Designing a nanobody against a Klebsiella pneumoniae DUF4365 protein

A β-strand at a protein surface poses a double chemical problem. Its backbone needs hydrogen-bond partners in the correct register, while its side chains, some oily and some polar, need neighbours of matching shape and character. Our target, a DUF4365 domain-containing protein from Klebsiella pneumoniae, presents such a strand to a 120-residue nanobody. All structures and outcomes here are computed, with each verdict resting on a modelled interface and none on an experiment.

Target sequence: GQVEFSFYLQLKGTTNPSFNSDGTLSFAFRCSTLNFYHSQEPLVMVAVVNLKDKMDEVYNCPIYYLWLDDEWFKIYEEKLKTQESITLRITIGQL

Starting nanobody: QVQLQESGGGLVQAGGSLRLSCAASGSTFIFFLMGWYRQAPGKQRELVAHSIIGIGTNYADSVKGRFTISRDNAKNTVYLQMNSLKPEDTAVYYCNAFLEKSGNLFSSYWGQGTQVTVSS

The two are predicted to dock like this:
């Protein structure tokens, strides 16, 4: 049988990735967008595609993504209310 | 209503090949994330292969080099090409996809499964 759940996706691409010394990618997401998504669904995914060294197929390009759940939104509530954007450090290959 | 339909399962001798298909209906969005899982009797469902637009592919170690995931966006279909099949590949194979429901809202959908039986 089919099983269904829902989430909002904030998908971004970059030709100028900002890498940290530990290999994670830093990327800023608009707080108002994240808050709006979370007001609609408990689960939000943010994802960034590294387009700098584009492969033959777009889905072969490296991607960094992170699931944001109710706990995450509670922890960062104050920043999400007071800042225009929030910068996240995202690891590669988290499938 | 969005639906996923698997096909291509069956009985095959060890060393043989099968190609599984998973066709989506009721959605106009190209698959963002698609994958194949399998479940053998008495075992938990396990990942076989994932493909996500912008991520690439990941395969379970037990199938690397033998299985290939691919897609045909015009037909709204994903495939699993299975070569050099072994008796331990015997399982029900399930398609899973994240499909755009509306705007940036996605849902996770599962097919009903297709049986693959590999005889020695």
């Amino acid at each position: 049988g089919q099983v269904e759940f829902s989430f909002y996706l904030q998908l971004k691409g970059t030709t100028n990735p900002s890498f940290n010394s530990d290999g994670t990618l830093s990327f800023a997401f608009r707080c108002s967008t994240l808050n709006f998504y979370h007001s609609q669904e408990p689960l939000v995914m943010v994802a960034v595609v590294n387009l700098k060294d584009k492969m033959d197929e777009v889905y072969n390009c490296p991607i960094y993504y992170l699931w944001l759940d109710d706990e995450w939104f509670k922890i960062y509530e104050e920043k999400l209310k007071t800042q225009e954007s929030i910068t996240l450090r995202i690891t590669i290959g988290q499938l | 209503q969005v639906q996923l339909q698997e096909s291509g399962g069956g009985l095959v001798q060890a060393g043989g090949s099968l190609r599984l298909s998973c066709a989506a209906s009721g959605s106009t969005f190209i698959f963002f994330l698609m994958g194949w899982y399998r479940q053998a009797p008495g075992k938990q469902r396990e990942l076989v292969a994932h493909s996500i637009i912008g991520i690439g592919t990941n395969y379970a170690d037990s199938v690397k080099g033998r299985f290939t995931i691919s897609r045909d966006n015009a037909k709204n279909t994903v495939y699993l090409q299975m070569n050099s099949l072994k008796p331990e590949d015997t399982a029900v194979y399930y398609c899973n996809a994240f499909l755009e429901k509306s705007g940036n809202l996605f849902s996770s959908y599962w097919g009903q499964g297709t049986q693959v039986t590999v005889s020695s």

Numbering runs sequentially along each chain, without an antibody scheme. Target residues are always identified as such; all others belong to the nanobody.

At the start, CDR3 lies alongside the target strand, with the backbones of Asn104, Phe106 and Ser108 hydrogen-bonding to target Leu9, Phe7 and Phe5, respectively. CDR1 and CDR2 add hydrophobic contacts. Each trial applies swaps to the working design, the best so far, and is compared with it.

Trial 1. With Gly56Asn in CDR2 and Ser107Leu in CDR3, predicted binding is essentially unchanged. Leu107 gives up serine's hydrogen bonds to target Glu4 and Ser6 and rests against that Ser6 instead, perhaps an even trade. Asn56 only grazes target Pro62. Neither swap is kept.

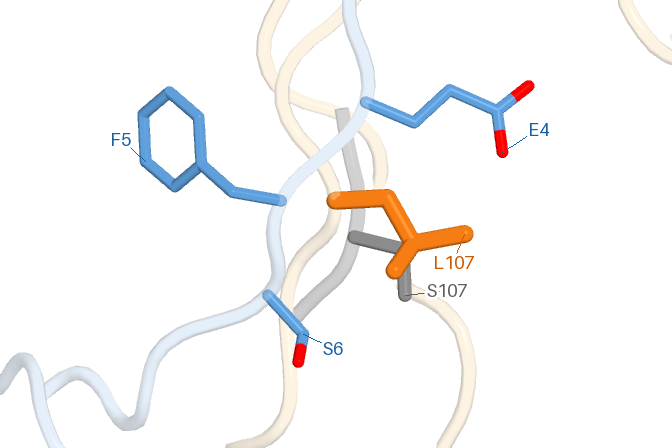
Ser107Leu beside target Glu4, Phe5 and Ser6, with the old side chain gray, the new one orange and target residues blue. The close-ups each come from a single predicted structure, whose polar contacts are dashed; the discussion ignores those that don't recur across predictions.

Trial 2. Phe106Tyr and Ser108Met, both in CDR3, are expected to help greatly. Tyr106 keeps phenylalanine's contacts with target Phe7 and Leu9. Met108 preserves the backbone pairing and extends its packing from target Phe5 to target Phe7 and Trp67, plausibly because a flexible, nonpolar chain fits well among aromatic rings. The pose also shifts, and the swaps are not tested separately, so credit remains shared. Both enter the working design.

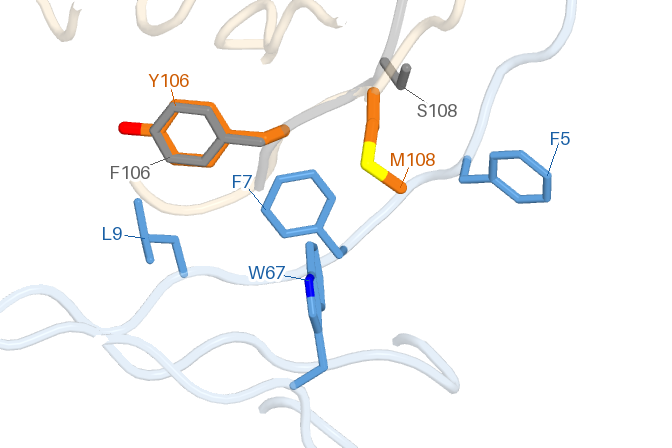
Ser108Met and Phe106Tyr with target Phe5, Phe7, Leu9 and Trp67.

Trial 3. Leu33Lys, Asn104Ser, Ser107Arg and Tyr109Ala sharply reduce predicted binding. Ser104 retains asparagine's hydrogen bonds, and Lys33 in CDR1 gains one to the backbone of target Leu95. However, positions 107 and 109 both let go of target Glu4, and Met108 loses target Trp67. A looser grip on this end of the strand may explain the result, and the set is dropped.

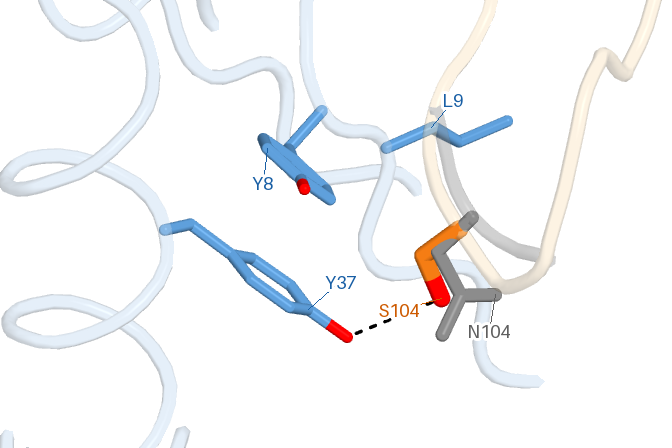
Asn104Ser near target Tyr8, Leu9 and Tyr37.

Trial 4. The pair Ile55Leu and Phe98Leu is expected to hurt. In CDR2, Leu55 gains a backbone hydrogen bond to target Cys61 but loses target Leu11; in CDR3, Leu98 keeps target Phe7 but loses target Met45. Ser107 also leaves target Glu4. With gains and losses mixed, no single cause stands out, and the working design stays.

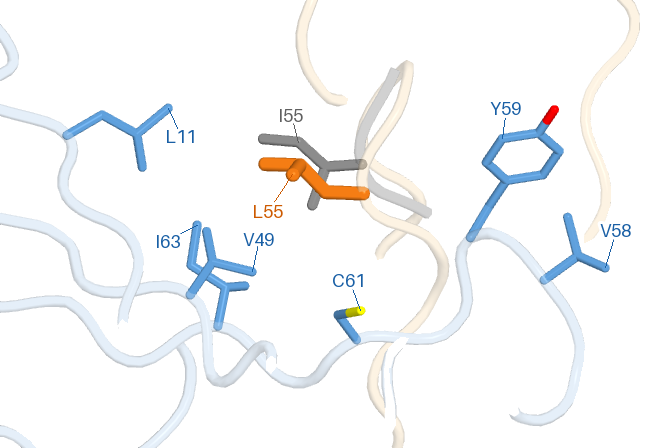
Ile55Leu among target Leu11, Val49, Cys61 and Ile63.

Trial 5. After Asn104Ile and Met108Leu, predicted binding is greatly reduced. The model cannot place this variant with confidence, so its contacts are unknown. Isoleucine cannot make a side-chain hydrogen bond to target Tyr37, and branched leucine may fit the target's aromatic patch less well than methionine. Both swaps are discarded.

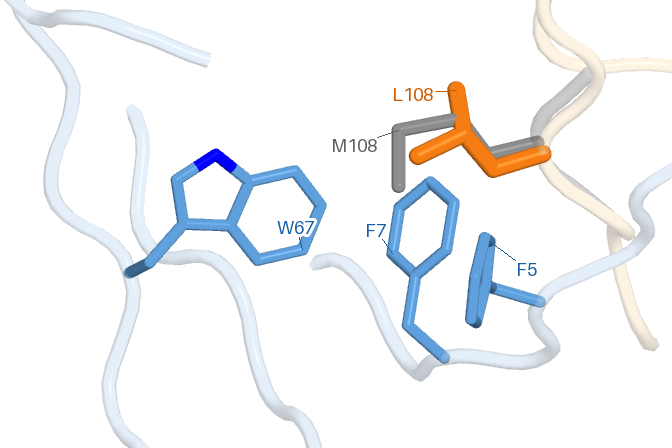
Met108Leu, laid onto the earlier design's pose, by target Phe5, Phe7 and Trp67.

Trial 6. Ile55Thr, Gly56Leu, Phe98Ser and Met108Tyr are expected to hurt badly. Again no reliable pose emerges. Two hydrophobic contact residues become small and polar while a rigid ring replaces Met108, and any of these changes could disturb packing. None is carried forward.

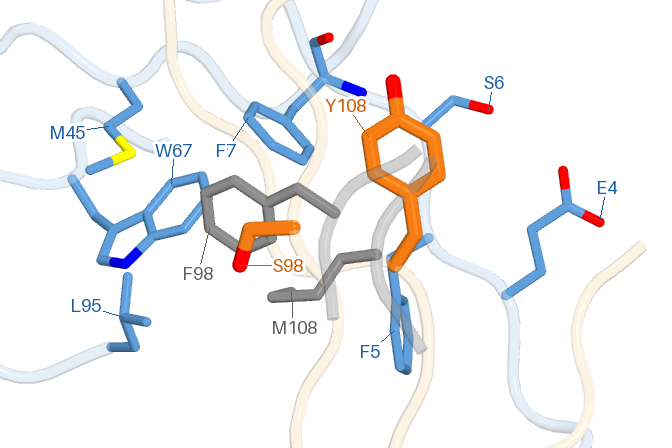
Met108Tyr and Phe98Ser, overlaid on the earlier pose, near target Phe5, Phe7, Met45 and Trp67.

Trial 7. Combining Phe32Trp, Phe98Ile, Lys101Arg and Asn104Asp improves predicted binding. Trp32 in CDR1 still meets target Leu9, Ile98 keeps target Phe7 while losing target Met45, and Arg101 preserves the salt bridge to target Glu4. Asp104 adds packing on target Tyr8 and keeps the hydrogen bond to target Tyr37, whose hydroxyl is a good partner for a carboxylate. No swap can be singled out, and all four join the working design.

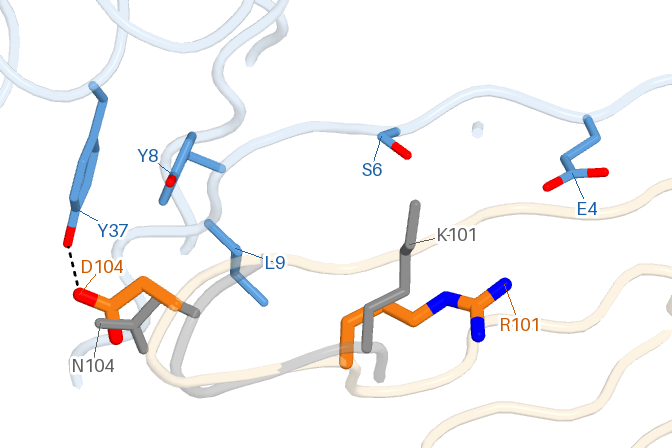
Asn104Asp and Lys101Arg with target Glu4, Tyr8, Leu9 and Tyr37.

Trial 8. Ile55Met, Thr57Val, Asp104Trp and Ser107Leu bring a steep reduction in predicted binding. Trp104 still packs on target Tyr8 and Tyr37 but loses the hydrogen bond to the latter, and Leu107 loses the one to target Ser6. New CDR2 backbone bonds to target Asn60 and Cys61 apparently do not compensate. Since Leu107 appears in the neutral first trial, position 104 is the likelier suspect. The set is dropped.

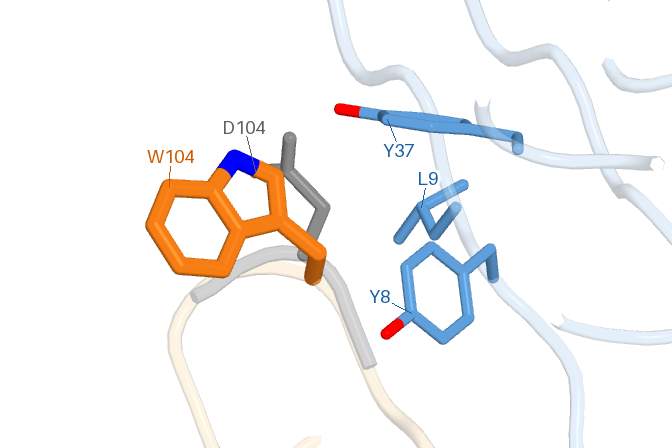
Asp104Trp against target Tyr8, Leu9 and Tyr37.

Trial 9. Trp32Ile, His50Tyr, Asn96Trp and Asp104Tyr are expected to hurt considerably. Tyr50 engages target Ile63 and Trp96 settles on target Leu95, but the smaller Ile32 no longer reaches target Leu9. Tyr104 also forfeits the hydrogen bond to target Tyr37. Extra peripheral packing seems a poor exchange for these losses, so nothing is kept.

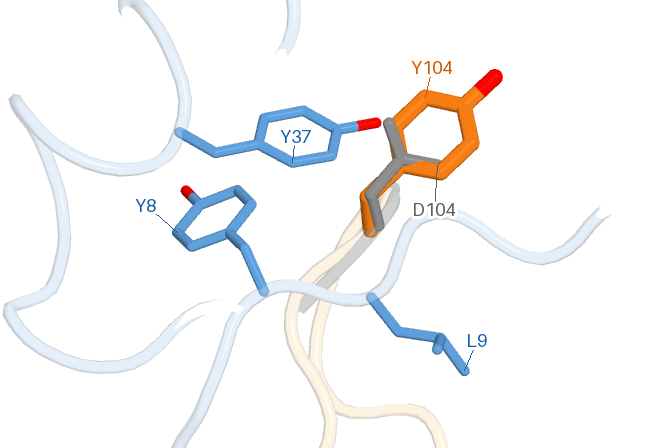
Asp104Tyr beside target Tyr8, Leu9 and Tyr37.

Trial 10. With Phe29Ser, Ile53Leu, Glu100Gln and Ser107Met, predicted binding is improved. Positions 29, 53 and 100 make no lasting target contact before or after. Met107 trades a hydrogen bond to target Ser6 for packing along target Glu4, Phe5 and Ser6, and framework Val2 gains a hydrogen bond to target Gln2. Methionine's reach is the most visible explanation, though indirect effects of the other swaps remain possible. This variant becomes the working design.

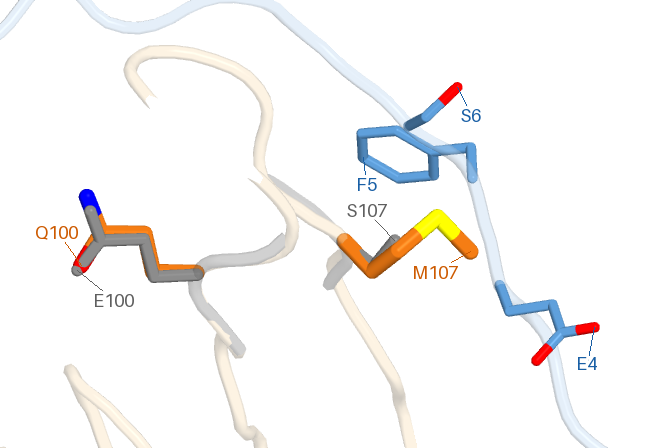
Ser107Met and Glu100Gln, shown with target Glu4, Phe5 and Ser6.

Trial 11. Four CDR3 swaps, Asp104Glu, Leu105Trp, Tyr106Ile and Tyr109Asn, are expected to hurt severely. The modelled pose is too uncertain to yield contacts. All four original residues lie against the target strand, so changing their lengths and shapes together may spoil the fit. The variant is set aside.

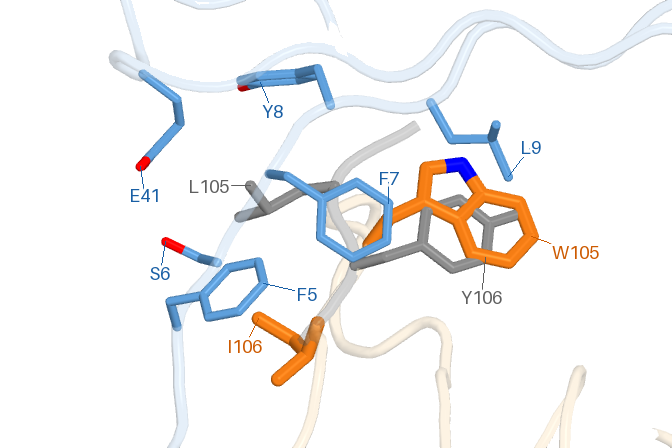
Tyr106Ile and Leu105Trp, placed on the earlier design's pose, near target Phe7, Tyr8, Leu9 and Glu41.

Trial 12. Leu105Asp with Tyr109Asp leaves predicted binding much reduced. There is no dependable pose, but the old contacts suggest a reason. Leu105 lies against target Tyr8 and Glu41, and Tyr109 against target Glu4, so each aspartate would remove packing surface and bring negative charge near a glutamate. Neither is adopted.

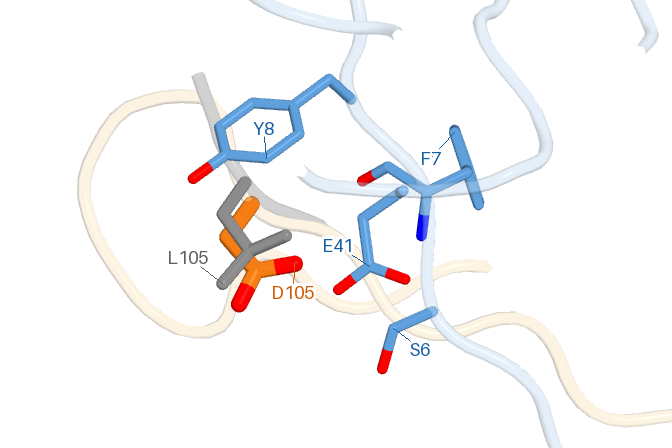
Leu105Asp near target Tyr8 and Glu41.

Trial 13. Ile55Val, Gly56Ala, Tyr106Glu and Tyr109Lys are expected to hurt substantially. Lys109 forms a salt bridge with target Glu4, while CDR2 moves from target Val49 toward target Val58, and Met107 loses target Phe5 and Ser6. Glu106 keeps the backbone pairing but puts a carboxylate against target Phe7 and Leu9, where shedding water is probably costly. The working design stands.

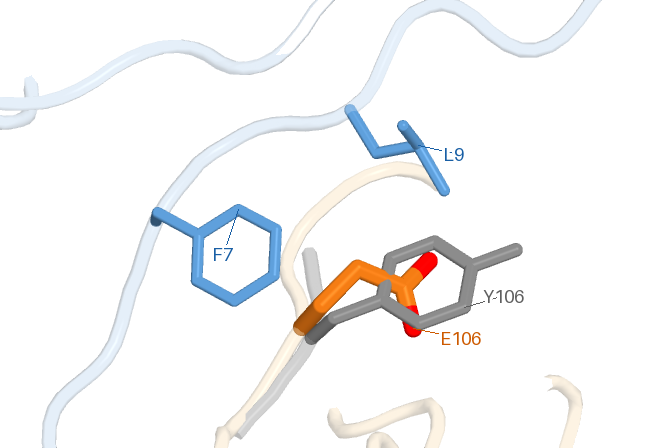
Tyr106Glu against target Phe7 and Leu9.

Trial 14. Restoring starting residues through Trp32Phe, Asp104Asn, Tyr106Phe and Met107Ser reduces predicted binding. Phe32 misses target Leu11, which Trp32 reaches in the working design. Asn104 loses target Tyr8, and Ser107 offers a hydrogen bond in place of methionine's broad packing. Phe106 makes the same contacts as tyrosine. The result supports the replaced residues as a group, and they stay.

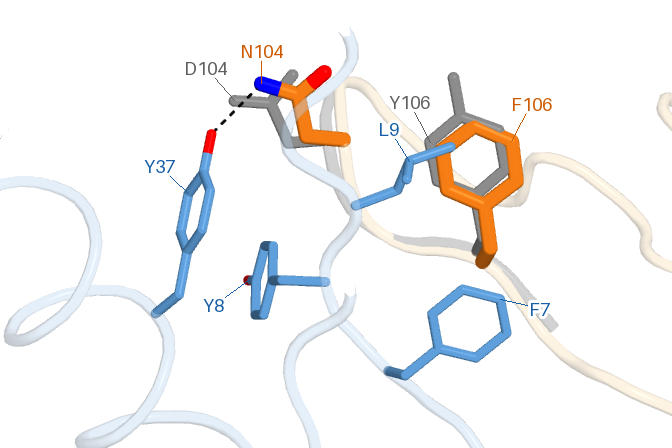
Asp104Asn and Tyr106Phe with target Phe7, Tyr8, Leu9 and Tyr37.

Trial 15. Under Trp32Leu, Ile55Gly, Leu105Lys and Tyr106Phe, predicted binding is heavily reduced. Lys105 gains a salt bridge to target Glu41 and Phe106 holds its contacts, but Leu32 only brushes target Leu9 and Gly55 abandons target Val49. The lost hydrophobic support may outweigh the new charge pair. These swaps are not retained.

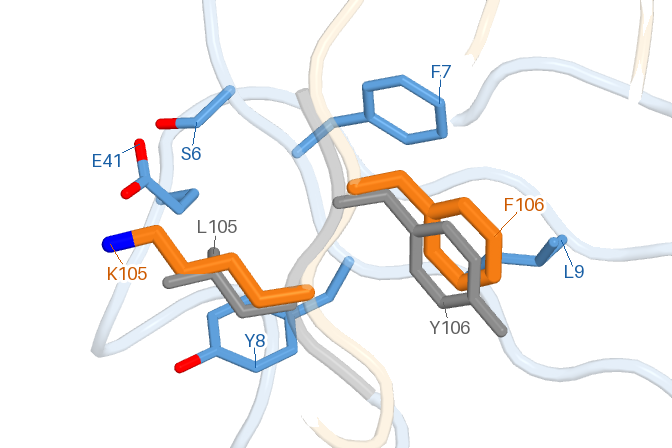
Tyr106Phe and Leu105Lys beside target Phe7, Tyr8, Leu9 and Glu41.

Trial 16. Trp32Phe, Ile98Val, Tyr106Lys and Met108Gln are expected to hurt a great deal. The model finds no convincing placement. Lysine and glutamine would bring charged and polar groups to the hydrophobic face around target Phe7, while the other swaps shrink side chains that cover it. The working design is left as it is.

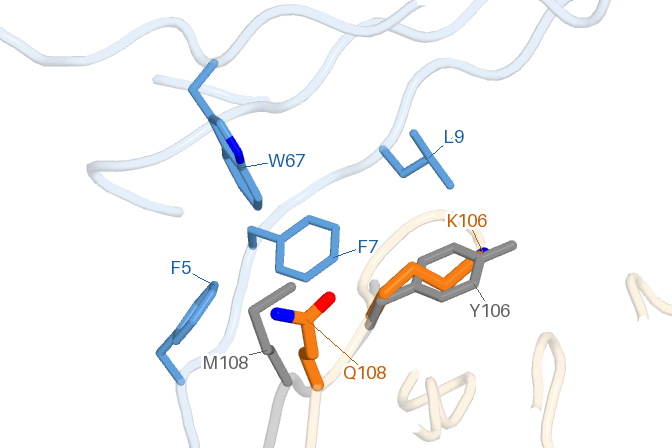
Met108Gln and Tyr106Lys near target Phe5, Phe7, Leu9 and Trp67.

Trial 17. Gly56Phe and Asp104His strongly reduce predicted binding. His104 keeps aspartate's contacts and adds a hydrogen bond to the backbone of target Leu9. Phe56 reaches target Leu51 and Cys61, while Ile55 loses target Val49. The contacts do not readily explain so large a drop, though crowding in CDR2 or the lost charge could contribute. Neither swap is kept.

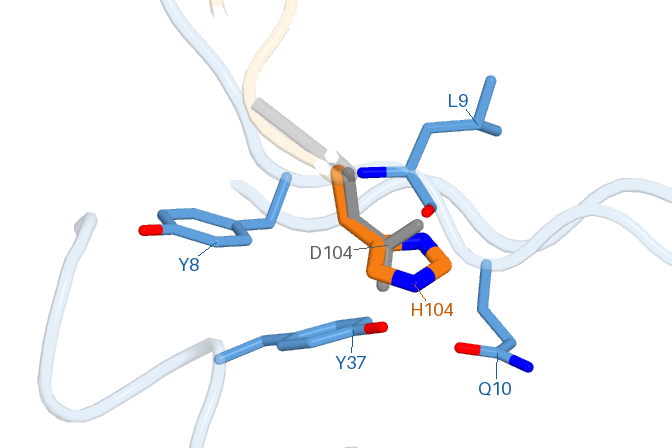
Asp104His with target Tyr8, Leu9, Gln10 and Tyr37.

Trial 18. The reversions Trp32Phe, Tyr106Phe, Met107Ser and Met108Ser are expected to hurt greatly. Ser108 keeps its backbone pairing with target Phe5 but cannot reach target Phe7 or Trp67. Trial 14 shares the other three swaps and suffers less, which points toward Met108, although the two variants also differ at position 104. The set is dropped.

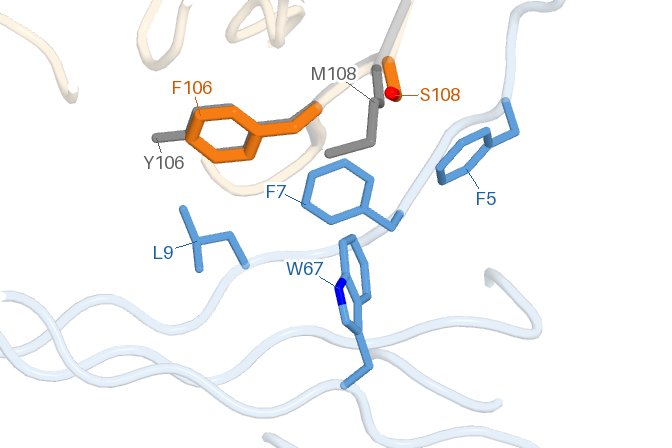
Met108Ser and Tyr106Phe among target Phe5, Phe7, Leu9 and Trp67.

Trial 19. With Leu105Arg and Tyr106Trp, predicted binding is reduced. Arg105 keeps target Tyr8 and forms a salt bridge with target Glu41, while Trp106 makes the same contacts as tyrosine. These contacts leave the decline unexplained; the larger ring may simply fit less comfortably. Neither swap is carried forward.

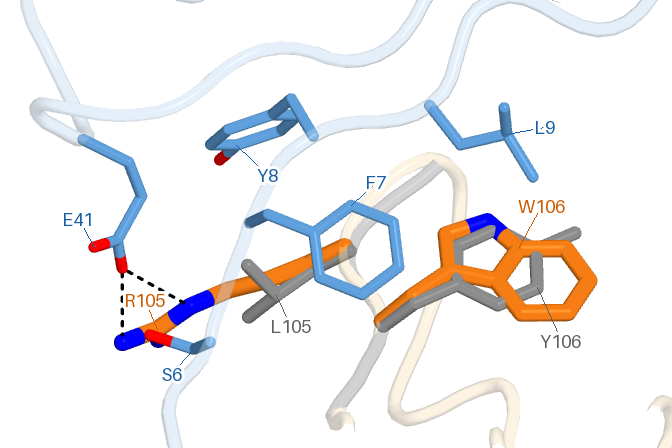
Tyr106Trp and Leu105Arg by target Phe7, Tyr8, Leu9 and Glu41.

The best design overall comes from trial 10 and carries the swaps of trials 2, 7 and 10. Its modelled interface is confident, and its predicted binding is greatly improved over the start.

Final nanobody: QVQLQESGGGLVQAGGSLRLSCAASGSTSIFWLMGWYRQAPGKQRELVAHSILGIGTNYADSVKGRFTISRDNAKNTVYLQMNSLKPEDTAVYYCNAILQRSGDLYMMYWGQGTQVTVSS

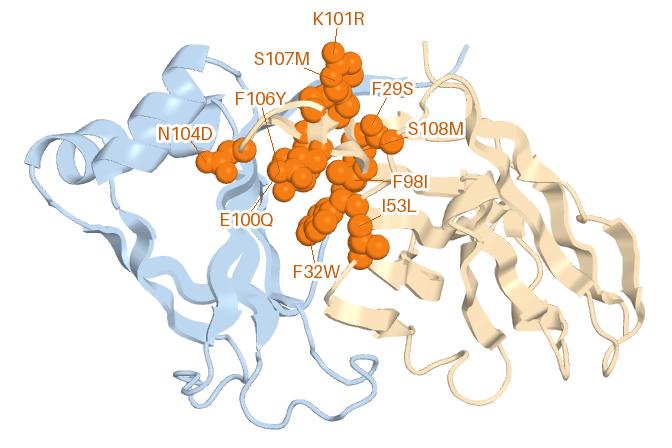
The whole final complex, with the target pale blue, the nanobody pale orange and side chains that differ from the start as orange spheres.

What does this target want? The predictions favor a CDR3 whose backbone at 104, 106 and 108 pairs with target Leu9, Phe7 and Phe5. On the hydrophobic face, they favor methionine at 108 reaching target Trp67, tyrosine at 106, isoleucine at 98 and tryptophan at 32, with Ile55 covering target Val49 nearby. On the more polar face, they favor a compact aspartate at 104 hydrogen-bonded to target Tyr37, with Leu105, Met107 and Tyr109 supplying uncharged packing. Because the swaps come in groups, these individual preferences are inferences.

The predictions disfavor charge at 106, bulky rings at 104, smaller aliphatic residues at 32, acids facing target Glu4 and Glu41, and every tested replacement of Met108. New salt bridges from 105 or 109 appear only in variants predicted to bind less well, so the models favor preserving the close fit along the strand over adding charge pairs.